Mutating a minibinder against the flavin reductase RutF

The starting design was a 67-residue helical minibinder set against RutF, an NADH-FMN oxidoreductase of the flavin reductase (DIM6/NTAB) family from Micrococcales.

Target sequence, possibly a single domain of the protein: MNSMQPDLDAFKAAFRRHAAGVAVITARDTAGVPVGFTATSLASLAAVPPLATFNMAKSASSWPAIASTERVAIHMLGARNRRLAEIMSGDHAARFIGDHWHEGESGLPILDGVTTWMTGRIIERLSVHNSAVVVVQIEGGEIGPDDEPLIYHERRYVRPGDIA

Starting design: NSEYKEYMELLYEEFEEYLKEKGLSIESLKSEEDLFKNLDEFEEDSIGFGIDKDSFKELKEVFKKLR

Predicted structure:
């Protein structure tokens, strides 16, 4: 029987209570094969130039593609897009089998029906232990159908509720 | 197949470190039930960083073969 570590306990407790928007990052590997994964770490970094960040484990099957690609697409998921979040965190070989995506004008895989998506160029990959912070300079994007945001909170996908 | 081996090796190492932070090790978790409970907790604590759910299934199969 070993005691719990205070730093790990604090980390887990805090991030379980922290609500996060749900995004999907897509790209192509060097052979042109589409890759993608669900991320809860997307953040804006700056407006001028327009910069965003996301965090990624190097133990992700998509990491070799993200480590080598010049450009990515970033998708903000709405409440109706829960299935896309589940697909892009599931069996990596099955993620792009089906009608839920198309090739965008940029050549990047674009997921259908999301509330908005952006494309951009990776300008920095900061490796920290077995993880990386990836910085993207945004080059364009498109507004999609209106929806409530998809939220990850308490290890569940939820939508926002009203505050009276 | 070297890409599969590399990221699965990293996942295995991350799980070992996760256990170590809890004062545990794969060796100290004698029952398959206890080992899989801890692996499931690790998976839940790792969501949103791009780690694949099928990788955790594969890791369970690795542990079944070693036990």
């Amino acid at each position: 029987m070993n005691s719990m570590q205070p730093d790990l306990d604090a980390f887990k407790a805090a991030f379980r209570r922290h609500a996060a928007g749900v995004a999907v990052i897509t790209a192509r590997d060097t052979a042109g094969v589409p890759v993608g994964f669900t991320a809860t770490s997307l953040a804006s970094l700056a407006a001028v130039p327009p910069l965003a960040t996301f965090n990624m484990a190097k133990s992700a099957s998509s990491w070799p593609a993200i480590a080598s690609t010049e450009r990515v697409a970033i998708h903000m998921l709405g409440a109706r897009n829960r299935r896309l979040a589940e697909i892009m965190s599931g069996d990596h070989a099955a993620r792009f089998i089906g009608d839920h995506w198309h090739e965008g004008e940029s050549g990047l895989p674009i997921l259908d029906g999301v509330t908005t998506w952006m494309t951009g160029r990776i300008i920095e990959r900061l490796s920290v232990h077995n993880s990386a912070v990836v910085v993207v300079q945004i080059e364009g994007g498109e507004i999609g159908p209106d929806d409530e945001p998809l939220i990850y909170h308490e290890r569940r996908y939820v939508r926002p509720g009203d505050i009276a | 197949n070297s890409e599969y081996k590399e990221y699965m090796e990293l996942l295995y190492e991350e799980f070992e470190e996760y256990l170590k932070e809890k004062g545990l090790s794969i060796e100290s978790l004698k029952s398959e039930e206890d080992l899989f409970k801890n692996l499931d907790e690790f998976e839940e604590d790792s969501i949103g960083f791009g780690i694949d759910k099928d990788s955790f299934k594969e890791l369970k199969e690795v542990f079944k073969k070693l036990r």

The binder's first helix lay along target Lys58, Ser59 and Ser61 and continued toward the target's N-terminal helix. From its second helix, Asp45 formed salt bridges with target Lys12 and Arg155. The following loop, residues 47 to 52, made backbone hydrogen bonds with target Thr40 and Ala57, and the third helix began beside target Ser89, Asp91 and His92.

All structures and binding changes here came from computational modelling and scoring of interfaces, not from measurement. Each design was compared with its template, the best design up to that point.

1. With p.Glu14Asp and p.Asp52Asn, the design ranked lower than the starting template. Binder Glu14 had hydrogen-bonded to target Ser59, while Asp52 had bonded to target Ser61 and paired with target Arg95. The variant could not be placed reliably, so shorter reach at 14 and lost charge at 52 are only possible explanations.

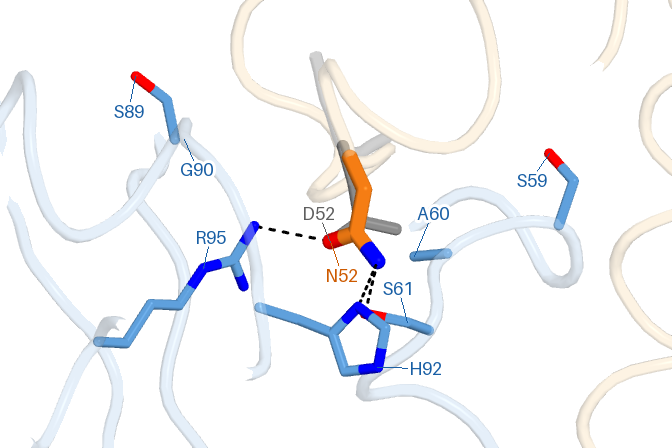
Binder p.Asp52Asn, with the old side chain in gray, the new one in orange, and target residues including Ser61, His92 and Arg95 in blue. The close-ups each come from a single predicted structure, whose polar contacts are dashed; the text follows the consensus of the predictions, so the two can differ.

2. Combining p.Glu14Met and p.Glu44Leu gave a large predicted loss. Hydrophobic side chains replaced two binder glutamates, one bonded to target Ser59 and the other lying against target Arg155. Both polar surroundings may have suited them poorly, but the modelled placement was too uncertain to tell.

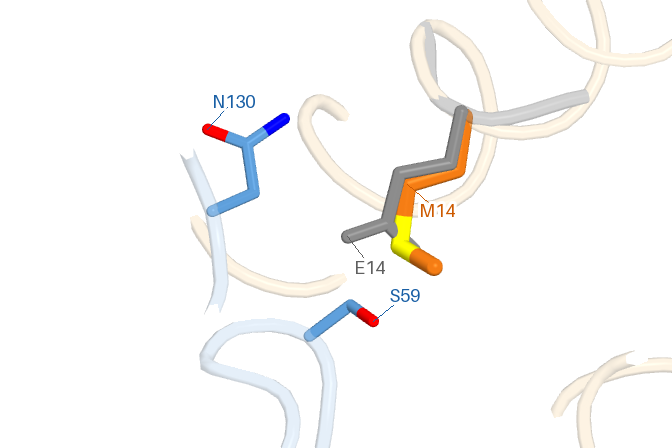
Binder p.Glu14Met, overlaid on the template's pose, beside target Ser59 and Asn130.

3. The pair p.Lys5Glu and p.Tyr7Arg left predicted affinity about the same and was not kept. Binder position 5 made no consistent contact either way. Arg7 touched target Ser59 and Ser61, as the tyrosine had, and also reached target Pro64. Backbone hydrogen bonds to target Thr40 and Ser89 disappeared elsewhere, perhaps offsetting that addition.

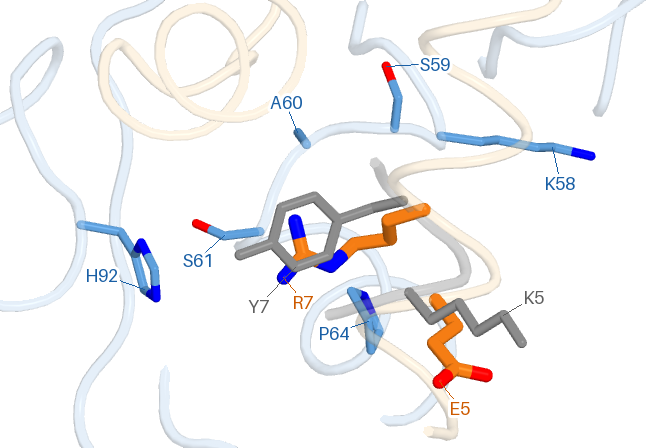
Binder p.Tyr7Arg and p.Lys5Glu, with target Ser59, Ser61 and Pro64.

4. The mutation p.Glu21Ala strengthened the modelled interaction, and this design became the template. Glu21, near the end of the binder's first helix, had sat close to the likewise negative target Asp7. Alanine only grazed target Ser3, Gln5 and Leu8, while binder Tyr18 gained contact with that leucine. Relief of repulsion probably explains the gain, which came despite binder Asp45 losing its bridge to target Arg155.

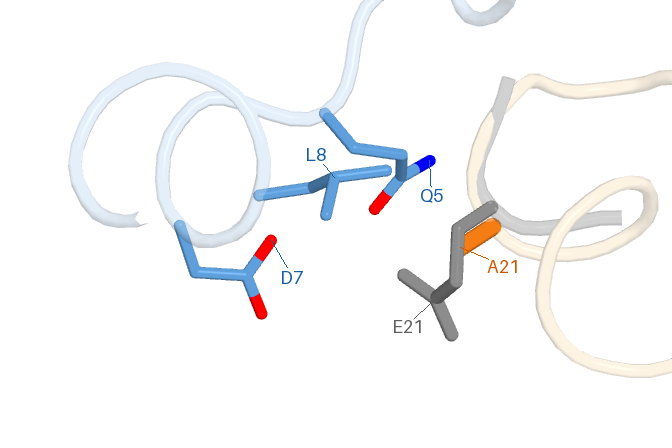
Binder p.Glu21Ala near target Gln5, Asp7 and Leu8.

5. On its own, p.Tyr7Arg ranked level with the template, which was retained. Binder Arg7 and Glu3 both reached target Pro64, and the bridge from binder Asp45 to target Arg155 returned. These extra contacts brought no evident advantage over the tyrosine ring.

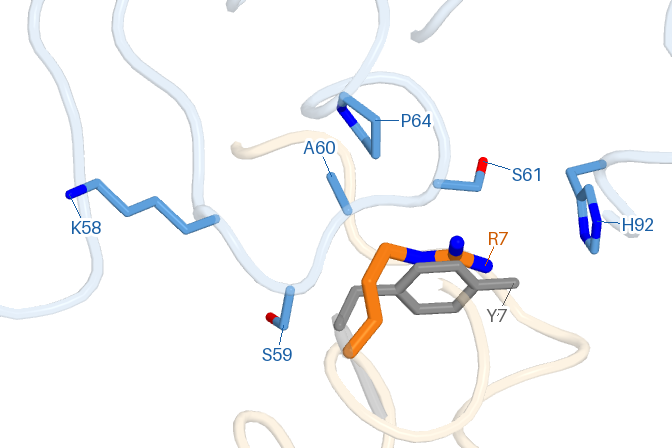
Binder p.Tyr7Arg beside target Ser59, Ser61 and Pro64.

6. Introducing p.Glu14Gln made no appreciable difference by the score, and the template stood. Binder Gln14 preserved the hydrogen bond to target Ser59 and added one to the backbone of target Asn130, as an amide can both donate and accept. A negative charge thus seemed dispensable here when length and polarity were maintained.

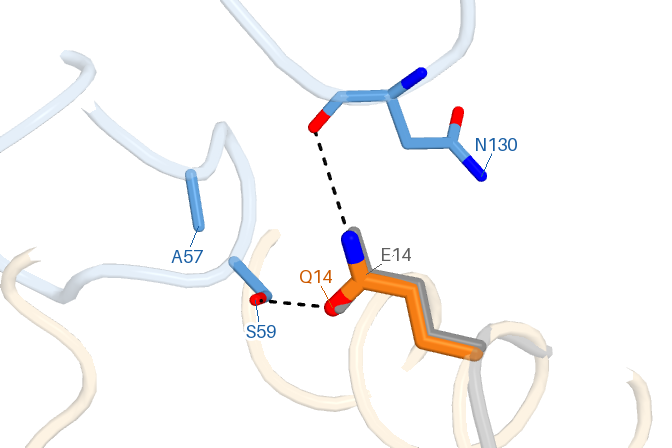
Binder p.Glu14Gln with target Ala57, Ser59 and Asn130.

7. Predicted affinity was lower with p.Tyr7Asn and p.Leu10His. The smaller Asn7 bonded to the backbone of target Ala60 but no longer lay against target Ser61. His10 stayed on target Lys58 and Ser59 while losing the leucine's contact with target Asn130. Thinner packing along the binder's first helix is a plausible cause, though the two mutations were not separated.

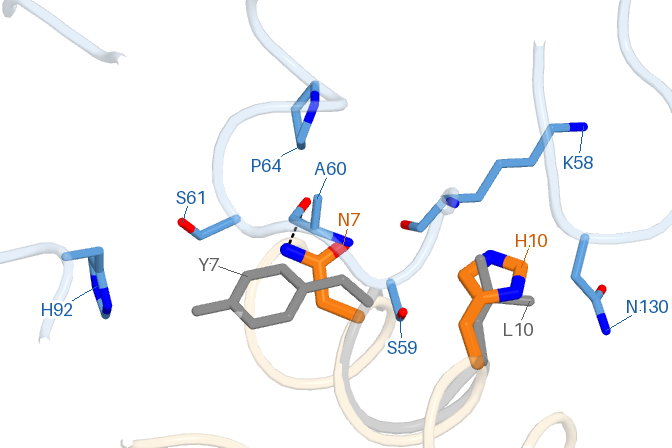
Binder p.Tyr7Asn and p.Leu10His, with target Lys58, Ser59, Ala60, Ser61 and Asn130.

8. The design carrying p.Glu44Met, p.Gly50Glu and p.Asp52Gly was far inferior by the score. Met44 remained against target Arg155 without a salt bridge, and Gly52 gave up the aspartate's bonds to target Ser61 and Arg95. Glu50 found new hydrogen bonds to target Thr40 and Ser41, but the binder shifted and its Gly48 lost the backbone bond to target Thr40. The new contacts apparently could not compensate for disturbing the loop's anchors.

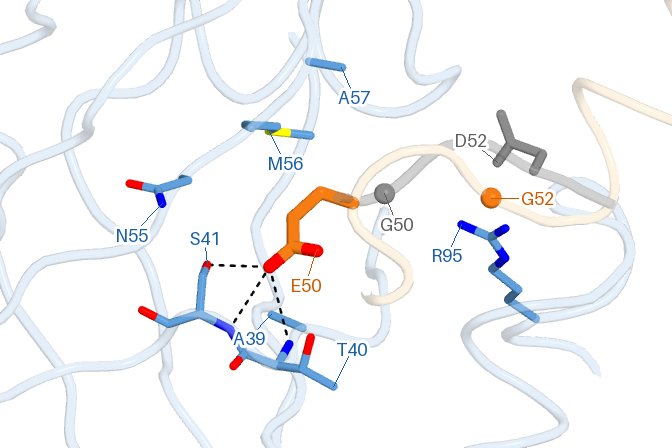
Binder p.Gly50Glu and p.Asp52Gly, with target Thr40, Ser41, Met56 and Arg95.

9. Together, p.Glu14Lys, p.Asp45Glu and p.Gly50Lys made the modelled interaction much weaker. No dependable binding arrangement emerged, leaving the cause open. Binder Gly50 had lain close to target Phe37, Thr38, Ala60 and Ser61, where lysine may not fit. The other mutations could have upset the hydrogen bond to target Ser59 and the bridge to target Lys12.

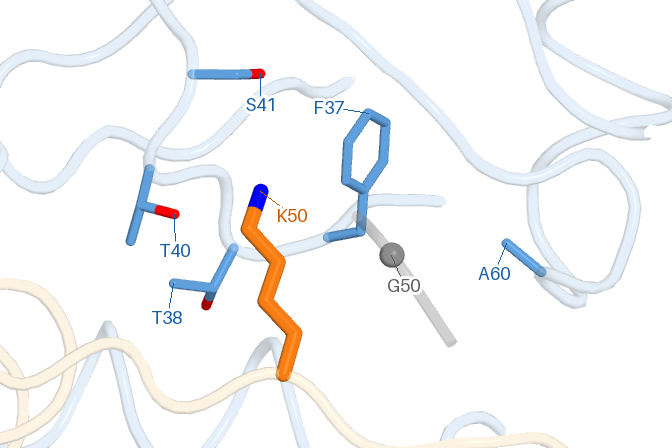
Binder p.Gly50Lys, superimposed on the template's pose, near target Phe37, Thr38 and Ala60.

10. A predicted loss followed p.Ala21Trp and p.Gly48Asp. Despite its size, Trp21 merely brushed target Met4 and Gln5. Asp48 hydrogen-bonded to target Tyr152, but the glycine's backbone bond to target Thr40 was gone, as was binder Ile47's contact with that tyrosine. A side chain at 48 may keep the loop from seating closely.

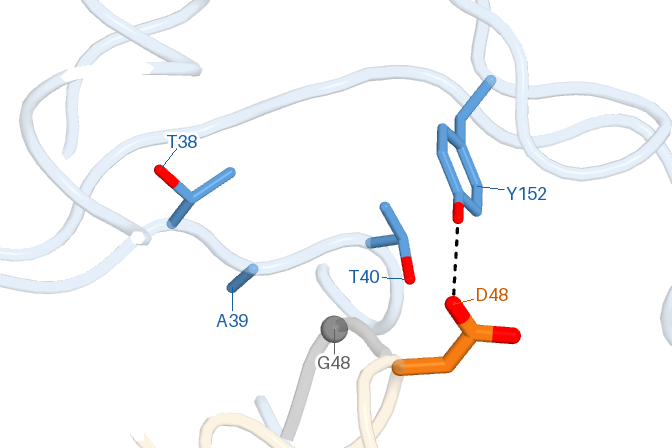
Binder p.Gly48Asp beside target Thr40 and Tyr152.

11. With p.Leu10Ile and p.Ile47Tyr, predicted affinity was higher, and both entered the template. Binder Ile10 kept the same partners as the leucine. Ile47 had rested against target Tyr152 alone, whereas Tyr47 also met target Thr40 and Tyr157, hydrogen-bonding to the latter. A broad ring with a polar tip seems to suit this tyrosine-lined patch, although neither mutation was tested alone.

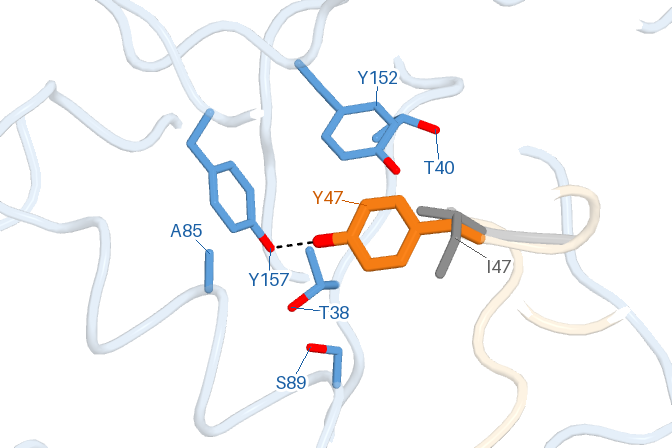
Binder p.Ile47Tyr with target Thr40, Tyr152 and Tyr157.

12. The combination of p.Gly23Asn, p.Asp45Gln and p.Gly50Val ranked far lower. Its position on the target was unresolved, so any explanation rests on the template. There, binder Gly23 had no lasting contact, but Asp45 bridged target Lys12 and Arg155, which neutral glutamine cannot do. A branched valine at 50 may also have crowded the loop.

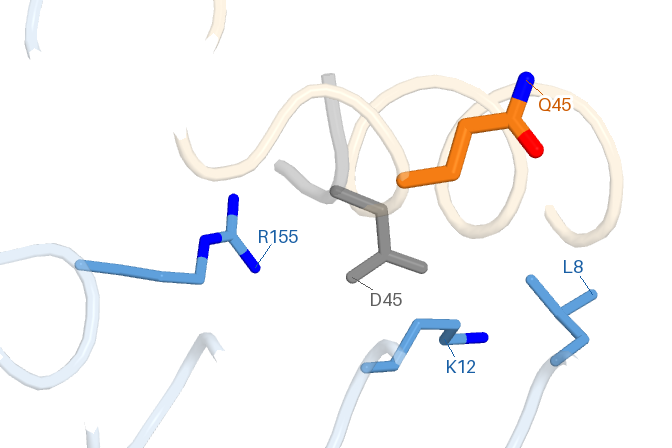
Binder p.Asp45Gln near target Leu8, Lys12 and Arg155.

13. Made on the updated template, p.Tyr7Arg left the modelled interaction essentially unchanged and was not adopted. Arg7 added a hydrogen bond to the backbone of target Ser59 and contact with target Pro64, while binder Lys53 lost its backbone bond to target Ser89. Arginine and tyrosine again looked interchangeable.

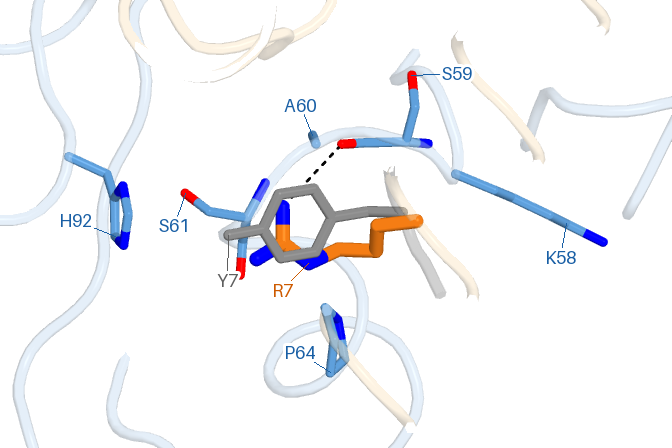
Binder p.Tyr7Arg alongside target Ser59, Ala60, Ser61 and Pro64.

14. Pairing p.Tyr47Val with p.Asp54Asn proved inferior by the score. Val47 retained contact with target Tyr152 but fell short of target Thr40 and Tyr157. In the binder's third helix, Asn54 removed a like charge beside target Asp91 but lost the hydrogen bonds to target His92. Any electrostatic relief was apparently outweighed by the losses at one or both sites.

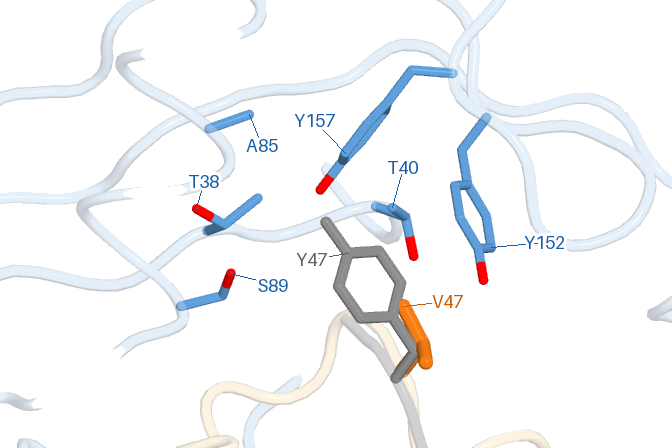
Binder p.Tyr47Val with target Thr40, Tyr152 and Tyr157.

15. The mutations p.Asp45Glu, p.Gly48Asp and p.Asp54Tyr sharply lowered predicted affinity. The longer Glu45 still paired with target Lys12 but not with target Arg155. Asp48 hydrogen-bonded to target Thr40 without the backbone-to-backbone link, and neighbouring binder Tyr47 lost packing. Tyr54 lay against target Asp91 and His92 with no hydrogen bonds. All three sites changed their polar contacts, so the loss cannot be assigned to one.

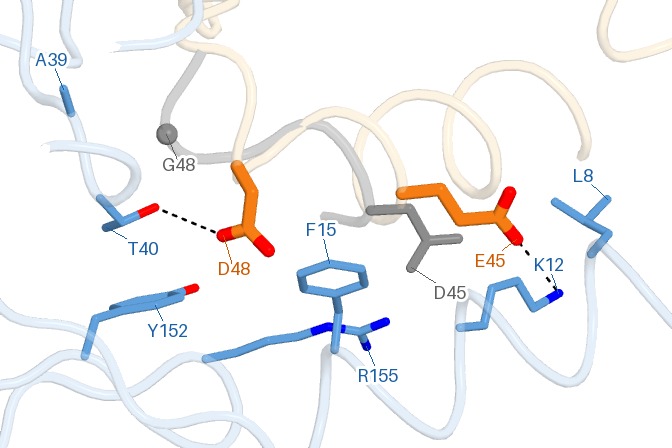
Binder p.Gly48Asp and p.Asp45Glu, with target Lys12, Thr40, Tyr152 and Arg155.

16. After p.Ile10Leu and p.Asp54Arg, the modelled interaction was weaker. Leu10 lost touch with target Asn130, although leucine had reached it in an earlier template. Arg54 formed a salt bridge with target Asp91 at the expense of the hydrogen bonds to target His92. Those bonds may matter more than matching the nearby charge, but the change at 10 could also have contributed.

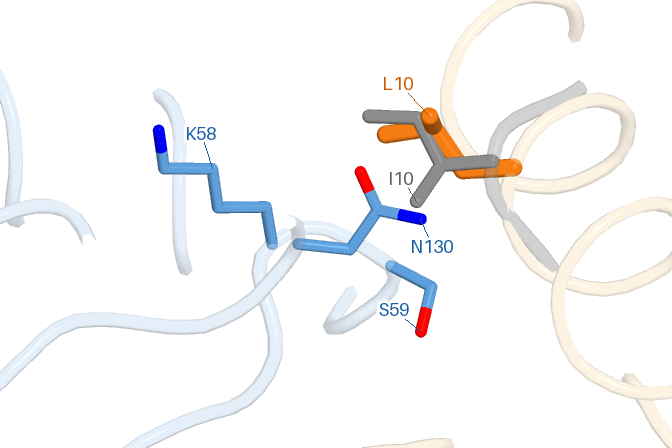
Binder p.Ile10Leu beside target Lys58, Ser59 and Asn130.

17. A design with p.Tyr7Arg and p.Phe49Leu scored on a par with the template and did not replace it. Arg7 again reached target Pro64. Leu49 kept both the phenylalanine's contact with target Asn55 and its backbone bond to target Ala57, suggesting that this loop position did not need an aromatic ring.

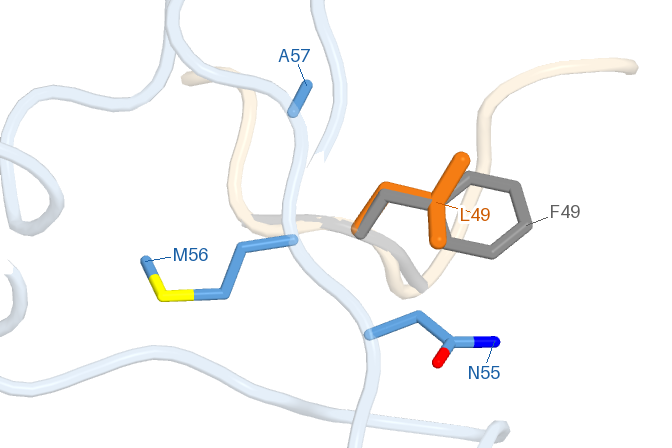
Binder p.Phe49Leu with target Asn55, Met56 and Ala57.

18. Combining p.Tyr7Arg, p.Glu14Gln and p.Lys20Ala produced a predicted gain, and all three were kept. Arg7 and Gln14 added hydrogen bonds to the target backbone at Ser59 and Asn130, respectively. Binder Glu3 reached target Pro64, and binder Glu17 newly bonded to target His129. Position 20 had no persistent contact before or after. The first two mutations had each been neutral alone and the third was never isolated, so the gain can only be credited to the set.

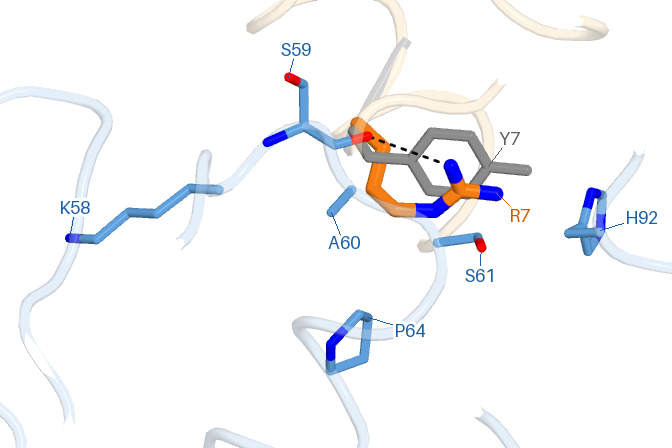
Binder p.Tyr7Arg near target Lys58, Ser59, Ser61 and Pro64.

Design 18 was the best overall and ranked far higher than the start. It carried p.Tyr7Arg, p.Leu10Ile, p.Glu14Gln, p.Lys20Ala, p.Glu21Ala and p.Ile47Tyr.

Final design: NSEYKERMEILYEQFEEYLAAKGLSIESLKSEEDLFKNLDEFEEDSYGFGIDKDSFKELKEVFKKLR

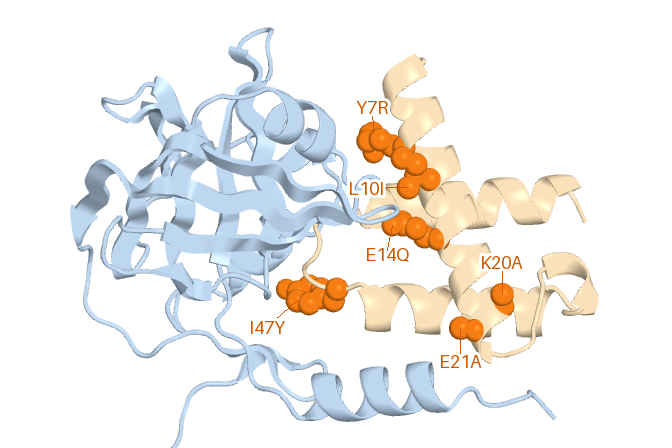
The whole final complex, with the target in pale blue, the binder in pale orange and side chains that differ from the start as orange spheres.

Against this target, the predictions favor a closely seated binder loop whose backbone pairs with target Thr40 and Ala57. That means glycine at 48 and 50, tyrosine at 47 against target Tyr152 and Tyr157, and a hydrophobic residue such as phenylalanine or leucine at 49. They also favor three binder aspartates: Asp45 for target Lys12 and Arg155, Asp52 for target Ser61 and Arg95, and Asp54 for target His92. Every design that replaced one of these glycines or aspartates ranked lower, though always with other mutations present.

Along the binder's first helix, the predictions favor tyrosine or arginine at 7, an aliphatic residue such as isoleucine at 10, glutamine or glutamate at 14, and alanine at 21, with Arg7, Gln14 and Ala20 doing best as a group. They argue against an acid beside target Asp7, against side chains on the two loop glycines, and against new contacts that cost the existing hydrogen bonds to the backbone of target Thr40 or to target His92.